A proline near the end of a strand lies at the centre of the site considered here, on elongation factor 1-beta from Haloferacaceae. Leucine and isoleucine side chains give the surface around it a nonpolar character, and loops carrying polar and charged residues form its border.

The target sequence is MAVYQPDQTESEPDRPAAVRASLTVLVTRDVDGDLSDGVRERLAAIDSVDAVESVEICGLRPALNDLRVDVDAELLVDVPPDDAERASASLSDGFGVKTVESVRLR

The starting design, a helical minibinder of 73 residues, is SNILTQNIEDFMRVTRLVRGYAKNKGQSDEIIYELERVLKSFEELHNGEQGMERALEILEELERVIEKIMANR

In silico complex, binder last:
Amino acid sequence: MAVYQPDQTESEPDRPAAVRASLTVLVTRDVDGDLSDGVRERLAAIDSVDAVESVEICGLRPALNDLRVDVDAELLVDVPPDDAERASASLSDGFGVKTVESVRLR
Amino acid sequence: SNILTQNIEDFMRVTRLVRGYAKNKGQSDEIIYELERVLKSFEELHNGEQGMERALEILEELERVIEKIMANR
Repeated sequence: MAVYQPDQTESEPDRPAAVRASLTVLVTRDVDGDLSDGVRERLAAIDSVDAVESVEICGLRPALNDLRVDVDAELLVDVPPDDAERASASLSDGFGVKTVESVRLR
Repeated sequence: SNILTQNIEDFMRVTRLVRGYAKNKGQSDEIIYELERVLKSFEELHNGEQGMERALEILEELERVIEKIMANR
């Protein structure tokens, strides 16, 4: 972080942040769908997510009225492209996102 | 326990989600069969028998099958 910190203006239109995120999402939908597609749809529905480039399911944890799915995802998030902390905060506010464990810029 | 019994339908739904995932990942017929046995066990509990101890036993079996699924993903 402190190794390089350019003096930048942030007002220009930027590309979304490309991130790899580890997060837990809640899935309550029916059995006929592909679970990976359901996770992808949940993530794509988050307002700040411009694209879901990949989803890997890393864990499945049953809960009382949902399935908690641990995922590693590659996402394009509509925040400044060098700002992993804002990407994490934005994902954490997403509907159906239980936790965001980590976010790394790609 | 009554809360757990009221949520047996949720465990059945979750088991079906896990089964769908396992099928889509091409998991073995043995794993699919284990999930179907788990689902049947929850169905039998839902339809007539009430008991937290039995529900917890079935949930533990589901978790063991999930561990196999995740080990082979």

All structures and binding outcomes described here are computed predictions, and none comes from an experiment.

In the starting complex, helix 3 of the binder covers target Pro62 and the strand leading to it from Ile57. Helix 1 lies against target Leu64 to Leu67 and reaches Asp34 and Leu35. Each mutant is made from, and compared with, the working design, meaning the best binder so far. Its substitutions are carried forward only if it improves on that design.

## Mutant 1: positions 13 and 17

Changing arginine 13 to glutamate and leucine 17 to tyrosine is predicted to be severely damaging. Beforehand, binder Arg13 hydrogen bonds to the backbone of target Asn65, and Leu17 rests on target Leu67. The mutant cannot be placed reliably on the target, so its contacts are unknown, and the result does not separate the two substitutions.

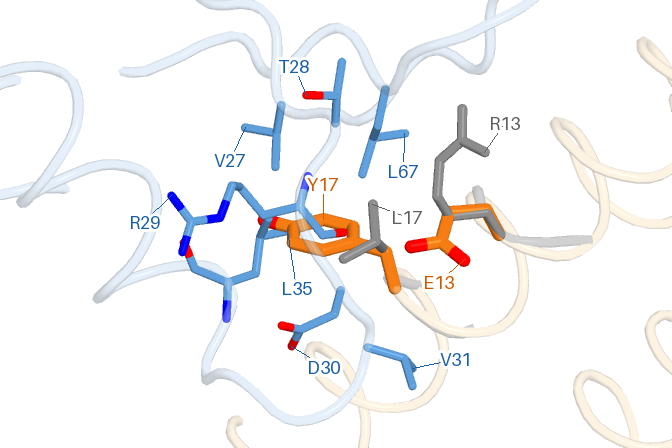
Arginine 13 to glutamate and leucine 17 to tyrosine, overlaid on the earlier pose, with old side chains in gray, new ones in orange and target residues, including Arg29, Val31 and Leu67, in blue. Only one of the repeated predictions is pictured each time, with dashes for its possible hydrogen bonds; the text follows the consensus of the predictions, so the two can differ.

## Mutant 2: position 11

With phenylalanine 11 changed to leucine, predicted affinity is much higher. Both side chains lie against target Leu64, so the contacts alone do not explain the gain. The smaller aliphatic group may fit this loop more easily than a rigid ring does. Leu11 enters the working design.

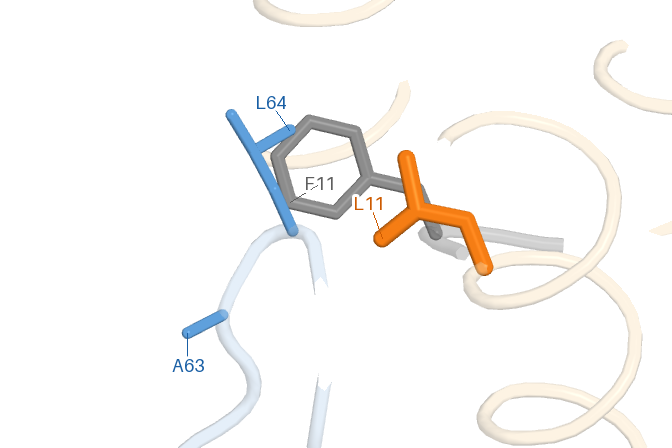
Phenylalanine 11 to leucine, beside target Ala63 and Leu64.

## Mutant 3: position 24

The substitution of asparagine 24 to aspartate is predicted to be tolerated, without benefit. The amide hydrogen bonds to target Asp34, whereas the carboxylate places a like charge beside it. New contacts, from binder Leu17 to target Val31 and binder Leu59 to target Ala63, may offset that cost. Asn24 stays.

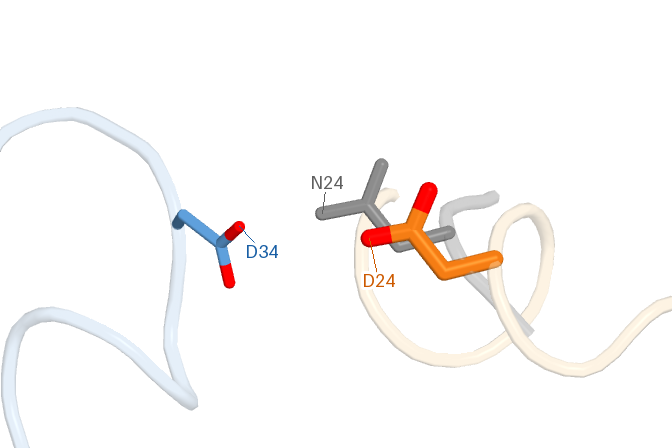
Asparagine 24 to aspartate, next to target Asp34.

## Mutant 4: position 73

Changing arginine 73 to leucine leaves predicted affinity about the same. In the working design this terminal arginine only grazes target Ile57 and Cys58, and leucine merely brushes Ile57. A nonpolar side chain apparently finds little to bury here.

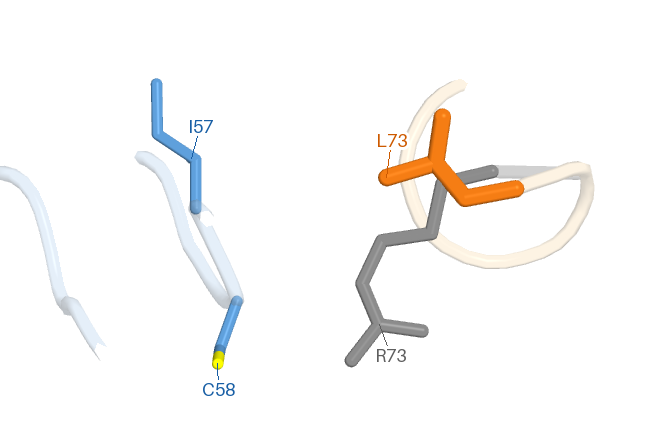
Arginine 73 to leucine, with target Ile57 and Cys58.

## Mutant 5: position 70

Predicted affinity is lower on changing methionine 70 to arginine. Methionine lies along the target strand from Ile57 to Leu60, while arginine keeps no stable contact, probably because its charged tip favors solvent. The hydrogen bond from binder Asn24 to target Asp34 also disappears, and a new salt bridge from binder Asp10 to target Arg29 does not make up the difference.

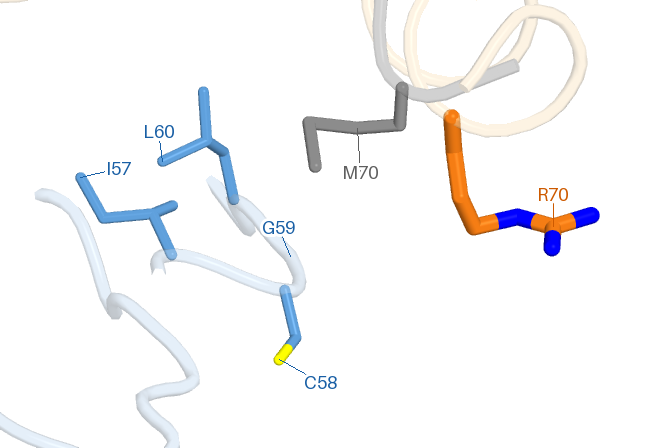
Methionine 70 to arginine, beside target Ile57 to Leu60.

## Mutant 6: position 70

The substitution of methionine 70 to leucine is predicted to be highly damaging. Of the stretch that methionine covers, leucine touches only target Gly59. Nonpolar character is thus insufficient, and leucine fares even worse than arginine. The likely requirement is a side chain with the reach and shape to lie along the strand.

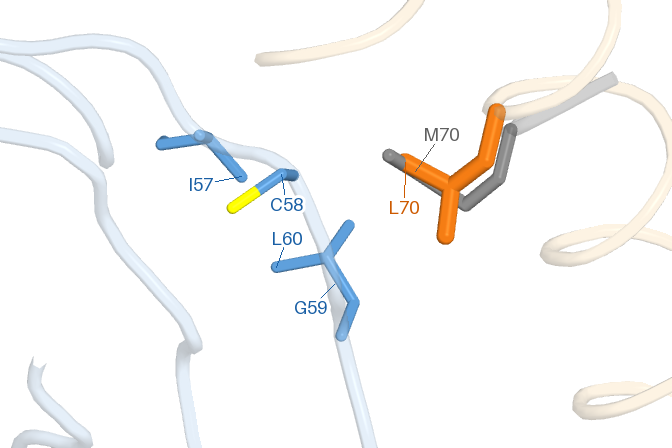
Methionine 70 to leucine, with target Ile57, Cys58, Gly59 and Leu60.

## Mutant 7: position 66

When isoleucine 66 is changed to glutamate, predicted affinity is much lower. Glutamate still meets target Leu60 and Pro62, but a carboxylate against these nonpolar residues presumably gives up water without gaining a polar partner. Binder Asn24 also loses its hydrogen bond to target Asp34.

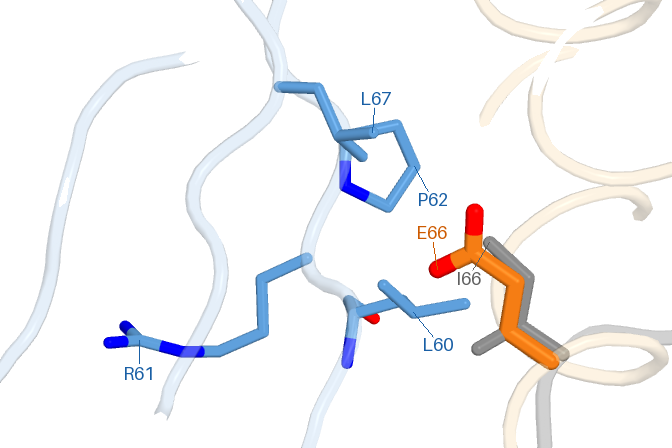
Isoleucine 66 to glutamate, near target Leu60, Arg61 and Pro62.

## Mutant 8: position 56

Changing leucine 56 to valine lowers predicted affinity sharply. Leucine makes only glancing contact with target Leu64, and valine has no lasting contact, a difference too small to explain the result. Valine branches close to the backbone and suits helices less well, so it may disturb helix 3.

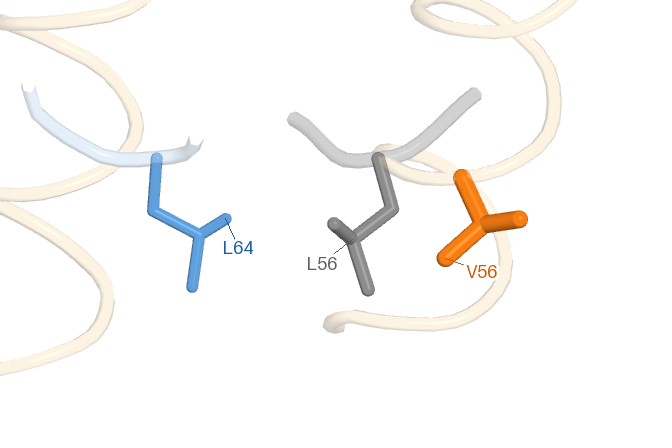
Leucine 56 to valine, with target Leu64.

## Mutant 9: position 14

The substitution of valine 14 to leucine is predicted to be strongly damaging. Valine sits on target Leu67, and leucine reaches Asp66 as well, while binder Arg13 loses contact with target Asp30. One reading is that space is tight here, so that a longer side chain displaces helix 1 despite touching more of the target.

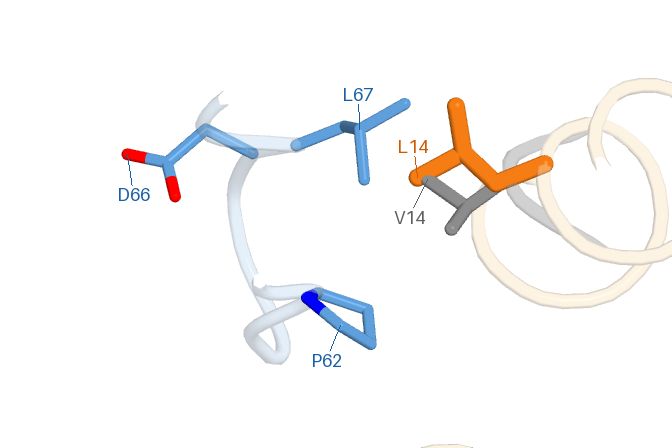
Valine 14 to leucine, among target Pro62, Asp66 and Leu67.

## Mutant 10: positions 52 and 62

Together, methionine 52 to glutamine and leucine 62 to asparagine give a much lower predicted affinity. In the working design, binder Met52 skims target Leu64, and binder Leu62 presses on target Pro62. No dependable arrangement emerges for the mutant complex. Loss of nonpolar cover for the proline is a plausible cause, although neither substitution is tested alone.

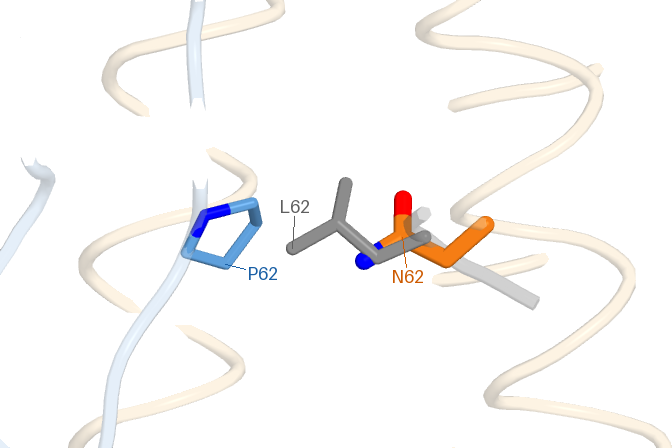
Leucine 62 to asparagine in the binder, beside target Pro62.

## Mutant 11: positions 41 and 73

Combining serine 41 to glycine with arginine 73 to glutamine is predicted to be advantageous. Position 41, in helix 2, has no persistent target contact before or after. Gln73 hydrogen bonds to the backbone of target Ile57, which arginine hardly reaches in the working design, and binder Asn7 gains contact with target Leu64. The hydrogen bond offers a possible explanation, but an indirect effect of glycine cannot be excluded. Both substitutions are carried forward.

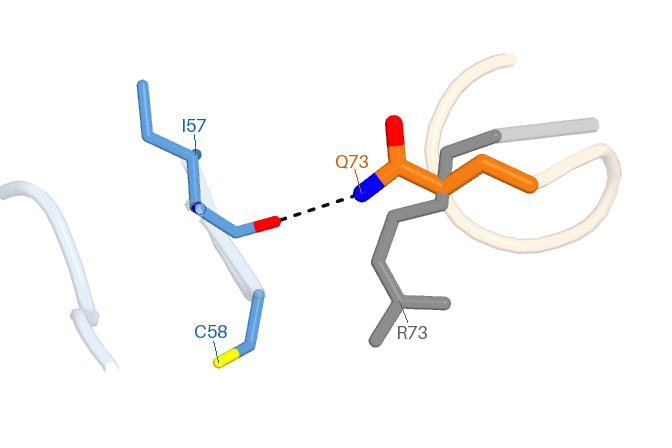
Arginine 73 to glutamine, next to target Ile57 and Cys58.

## Mutant 12: position 66

Predicted affinity falls steeply on changing isoleucine 66 to arginine. Isoleucine covers target Leu60 and Pro62, whereas the mutant has no well-defined position on the target. Taken with the glutamate result, this suggests that the patch accepts neither sign of charge.

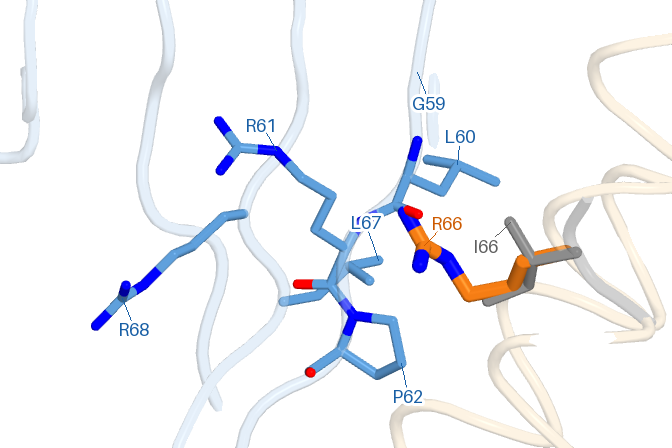
Isoleucine 66 to arginine, overlaid on the earlier pose near target Leu60, Arg61 and Pro62.

## Mutant 13: position 13

On its own, arginine 13 to glutamate is predicted to be tolerated but brings no gain. Arginine now leans on target Arg29, which glutamate scarcely touches despite its opposite charge, and binder Asn24 gains contact with target Asp34. The result points to Tyr17 as the likelier source of damage in the first mutant, although the working design has changed since then.

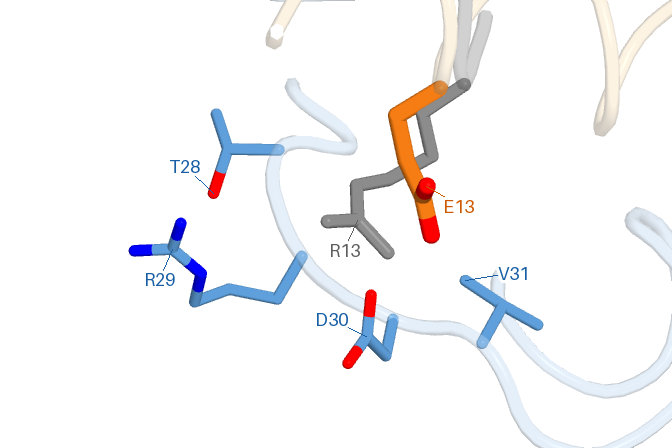
Arginine 13 to glutamate, beside target Thr28 to Val31.

## Mutant 14: position 10

With aspartate 10 changed to tryptophan, predicted affinity is higher. Aspartate forms a salt bridge with target Arg29 and touches Asn65. Tryptophan spreads across target Thr28, Arg29 and Leu64 to Leu67, and hydrogen bonds to the backbone of Ala63 and Asp66. Binder Gln6 and Arg13 also gain hydrogen bonds to target Arg29 and Val31, respectively.

The large ring appears to bridge two target loops. This seems to outweigh losing the salt bridge and the contacts of binder Leu11 with target Leu64 and binder Tyr21 with target Leu60. Trp10 joins the working design.

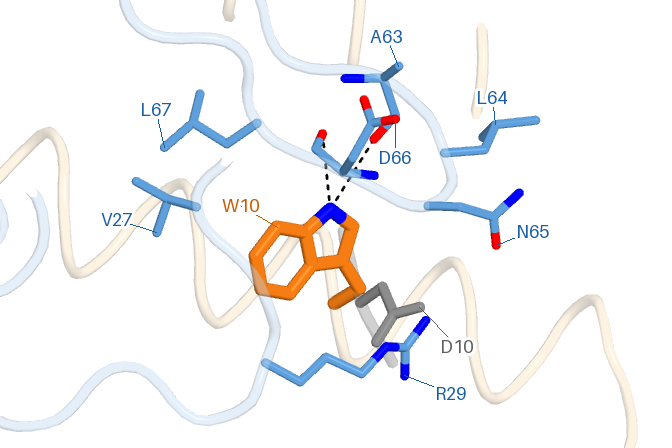
Aspartate 10 to tryptophan, among target Arg29 and Ala63 to Leu67.

## Mutant 15: positions 10 and 21

Changing tryptophan 10 to tyrosine and tyrosine 21 to valine is predicted to be very damaging. Before the change, Trp10 spans the two target loops and Tyr21 rests on target Leu35 and Ile57. Afterwards the complex is too uncertain to assign contacts. Both side chains shrink, which may loosen helix 1 at separate points, but their shares of the loss are unknown.

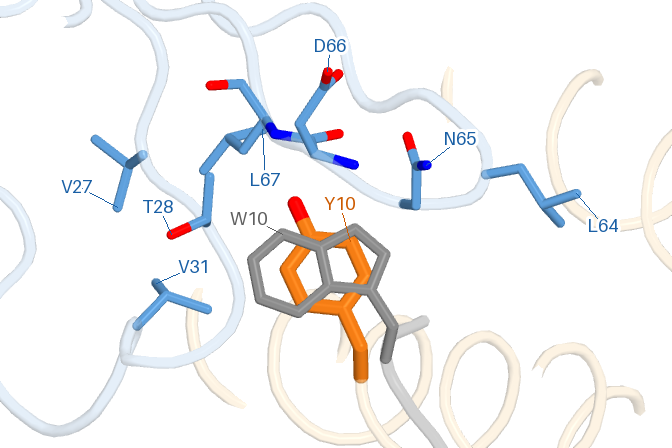
Tryptophan 10 to tyrosine, with target Thr28, Val31 and Leu64 to Leu67.

## Mutant 16: position 7

Predicted affinity is essentially unchanged by asparagine 7 to tryptophan. The new residue keeps the contact with target Leu64 and adds a hydrogen bond to the backbone of Ala63. However, binder Trp10 and Met52 lose their own contacts with Leu64, so the ring seems to redistribute the interface more than enlarge it. Asn7 is retained.

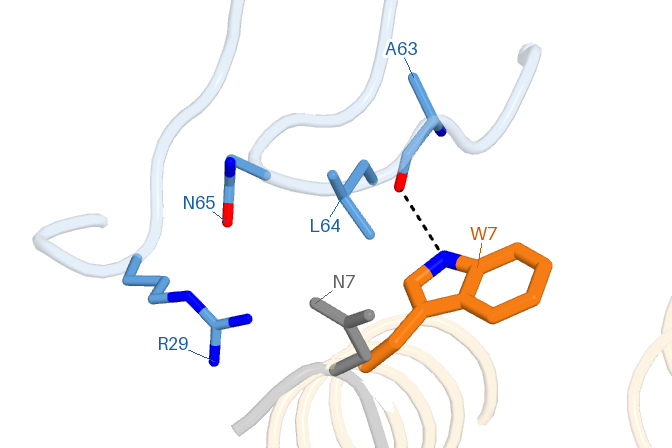
Asparagine 7 to tryptophan, near target Ala63, Leu64 and Asn65.

## Mutant 17: position 66

The substitution of isoleucine 66 to methionine is predicted to be tolerated. Methionine preserves the contacts with target Leu60 and Pro62 and extends to Arg61, with no net advantage, so Ile66 remains. Set beside the charged replacements, it suggests that nonpolar character matters more here than exact shape.

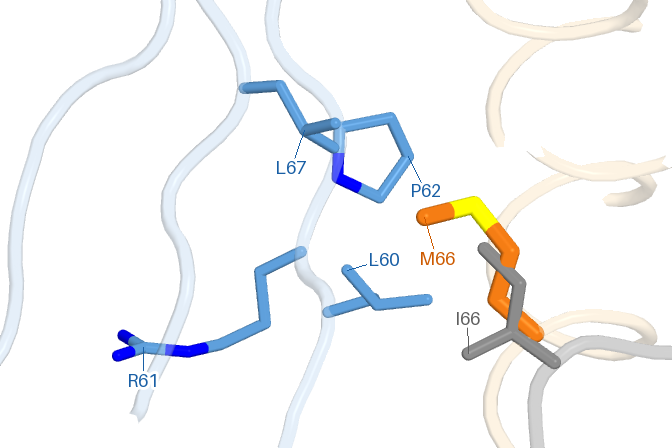
Isoleucine 66 to methionine, beside target Leu60, Arg61 and Pro62.

## Mutant 18: positions 66 and 70

Predicted affinity is lower when isoleucine 66 to valine is paired with methionine 70 to tyrosine. Valine keeps target Leu60 but no longer reaches Pro62, while tyrosine covers Cys58 to Leu60, as methionine does, and adds Ile57. Binder Glu63 also loses the proline, and Gln73 its hydrogen bond to target Ile57, although helix 1 gains some nonpolar contacts. Either the shorter valine or the bulkier tyrosine could be responsible.

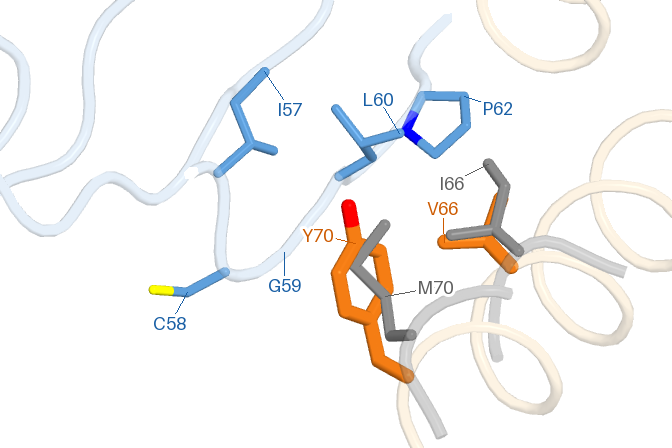
Isoleucine 66 to valine and methionine 70 to tyrosine, with target Ile57 to Leu60 and Pro62.

## Mutant 19: position 59

Changing leucine 59 to isoleucine makes little difference to predicted affinity. Leucine touches target Pro62, whereas isoleucine has no consistent target contact, and binder Met52 parts from target Leu64. The other helix 3 residues around the proline may be sufficient to cover it. The working design keeps Leu59.

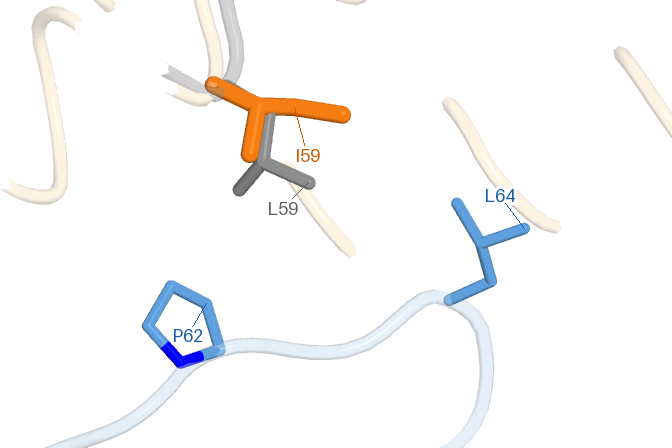
Leucine 59 to isoleucine, near target Pro62 and Leu64.

## The best design and the preferences of the site

Mutant 14 is the best design of the series. It carries aspartate 10 to tryptophan, phenylalanine 11 to leucine, serine 41 to glycine and arginine 73 to glutamine. Its interface is modelled with confidence, and its predicted affinity is much higher than that of the starting design.

Its sequence is SNILTQNIEWLMRVTRLVRGYAKNKGQSDEIIYELERVLKGFEELHNGEQGMERALEILEELERVIEKIMANQ

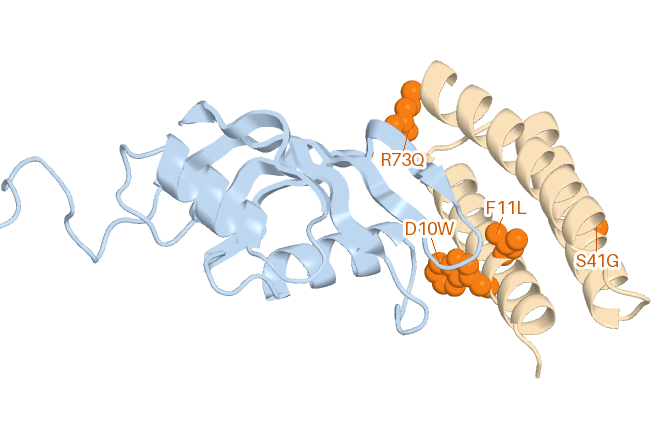
The whole final complex, with the target in pale blue, the binder in pale orange and the side chains that differ from the start as orange spheres.

On helix 3, the predictions favor a nonpolar face over target Pro62 and the preceding strand. Binder position 66 takes isoleucine or methionine, and position 70 does best with the long, unbranched methionine. Leucine is preferred to valine at 56 and, on the evidence of a double mutant, is worth keeping at 62. Glutamine at 73 can hydrogen bond to the target backbone, though its predicted benefit is seen only alongside Gly41.

On helix 1, they favor tryptophan at 10 to span the target loops, leucine over phenylalanine at 11, and a compact valine at 14 against target Leu67. Binder Leu17 and Tyr21 are best retained, again judging from paired substitutions. Positions 7, 13, 24 and 59 each accept the alternative tried. The changes to avoid are charge at 66 or 70, extra bulk at 14, and untested exchanges among similar nonpolar residues, since such small differences in shape produce some of the largest shifts in predicted affinity.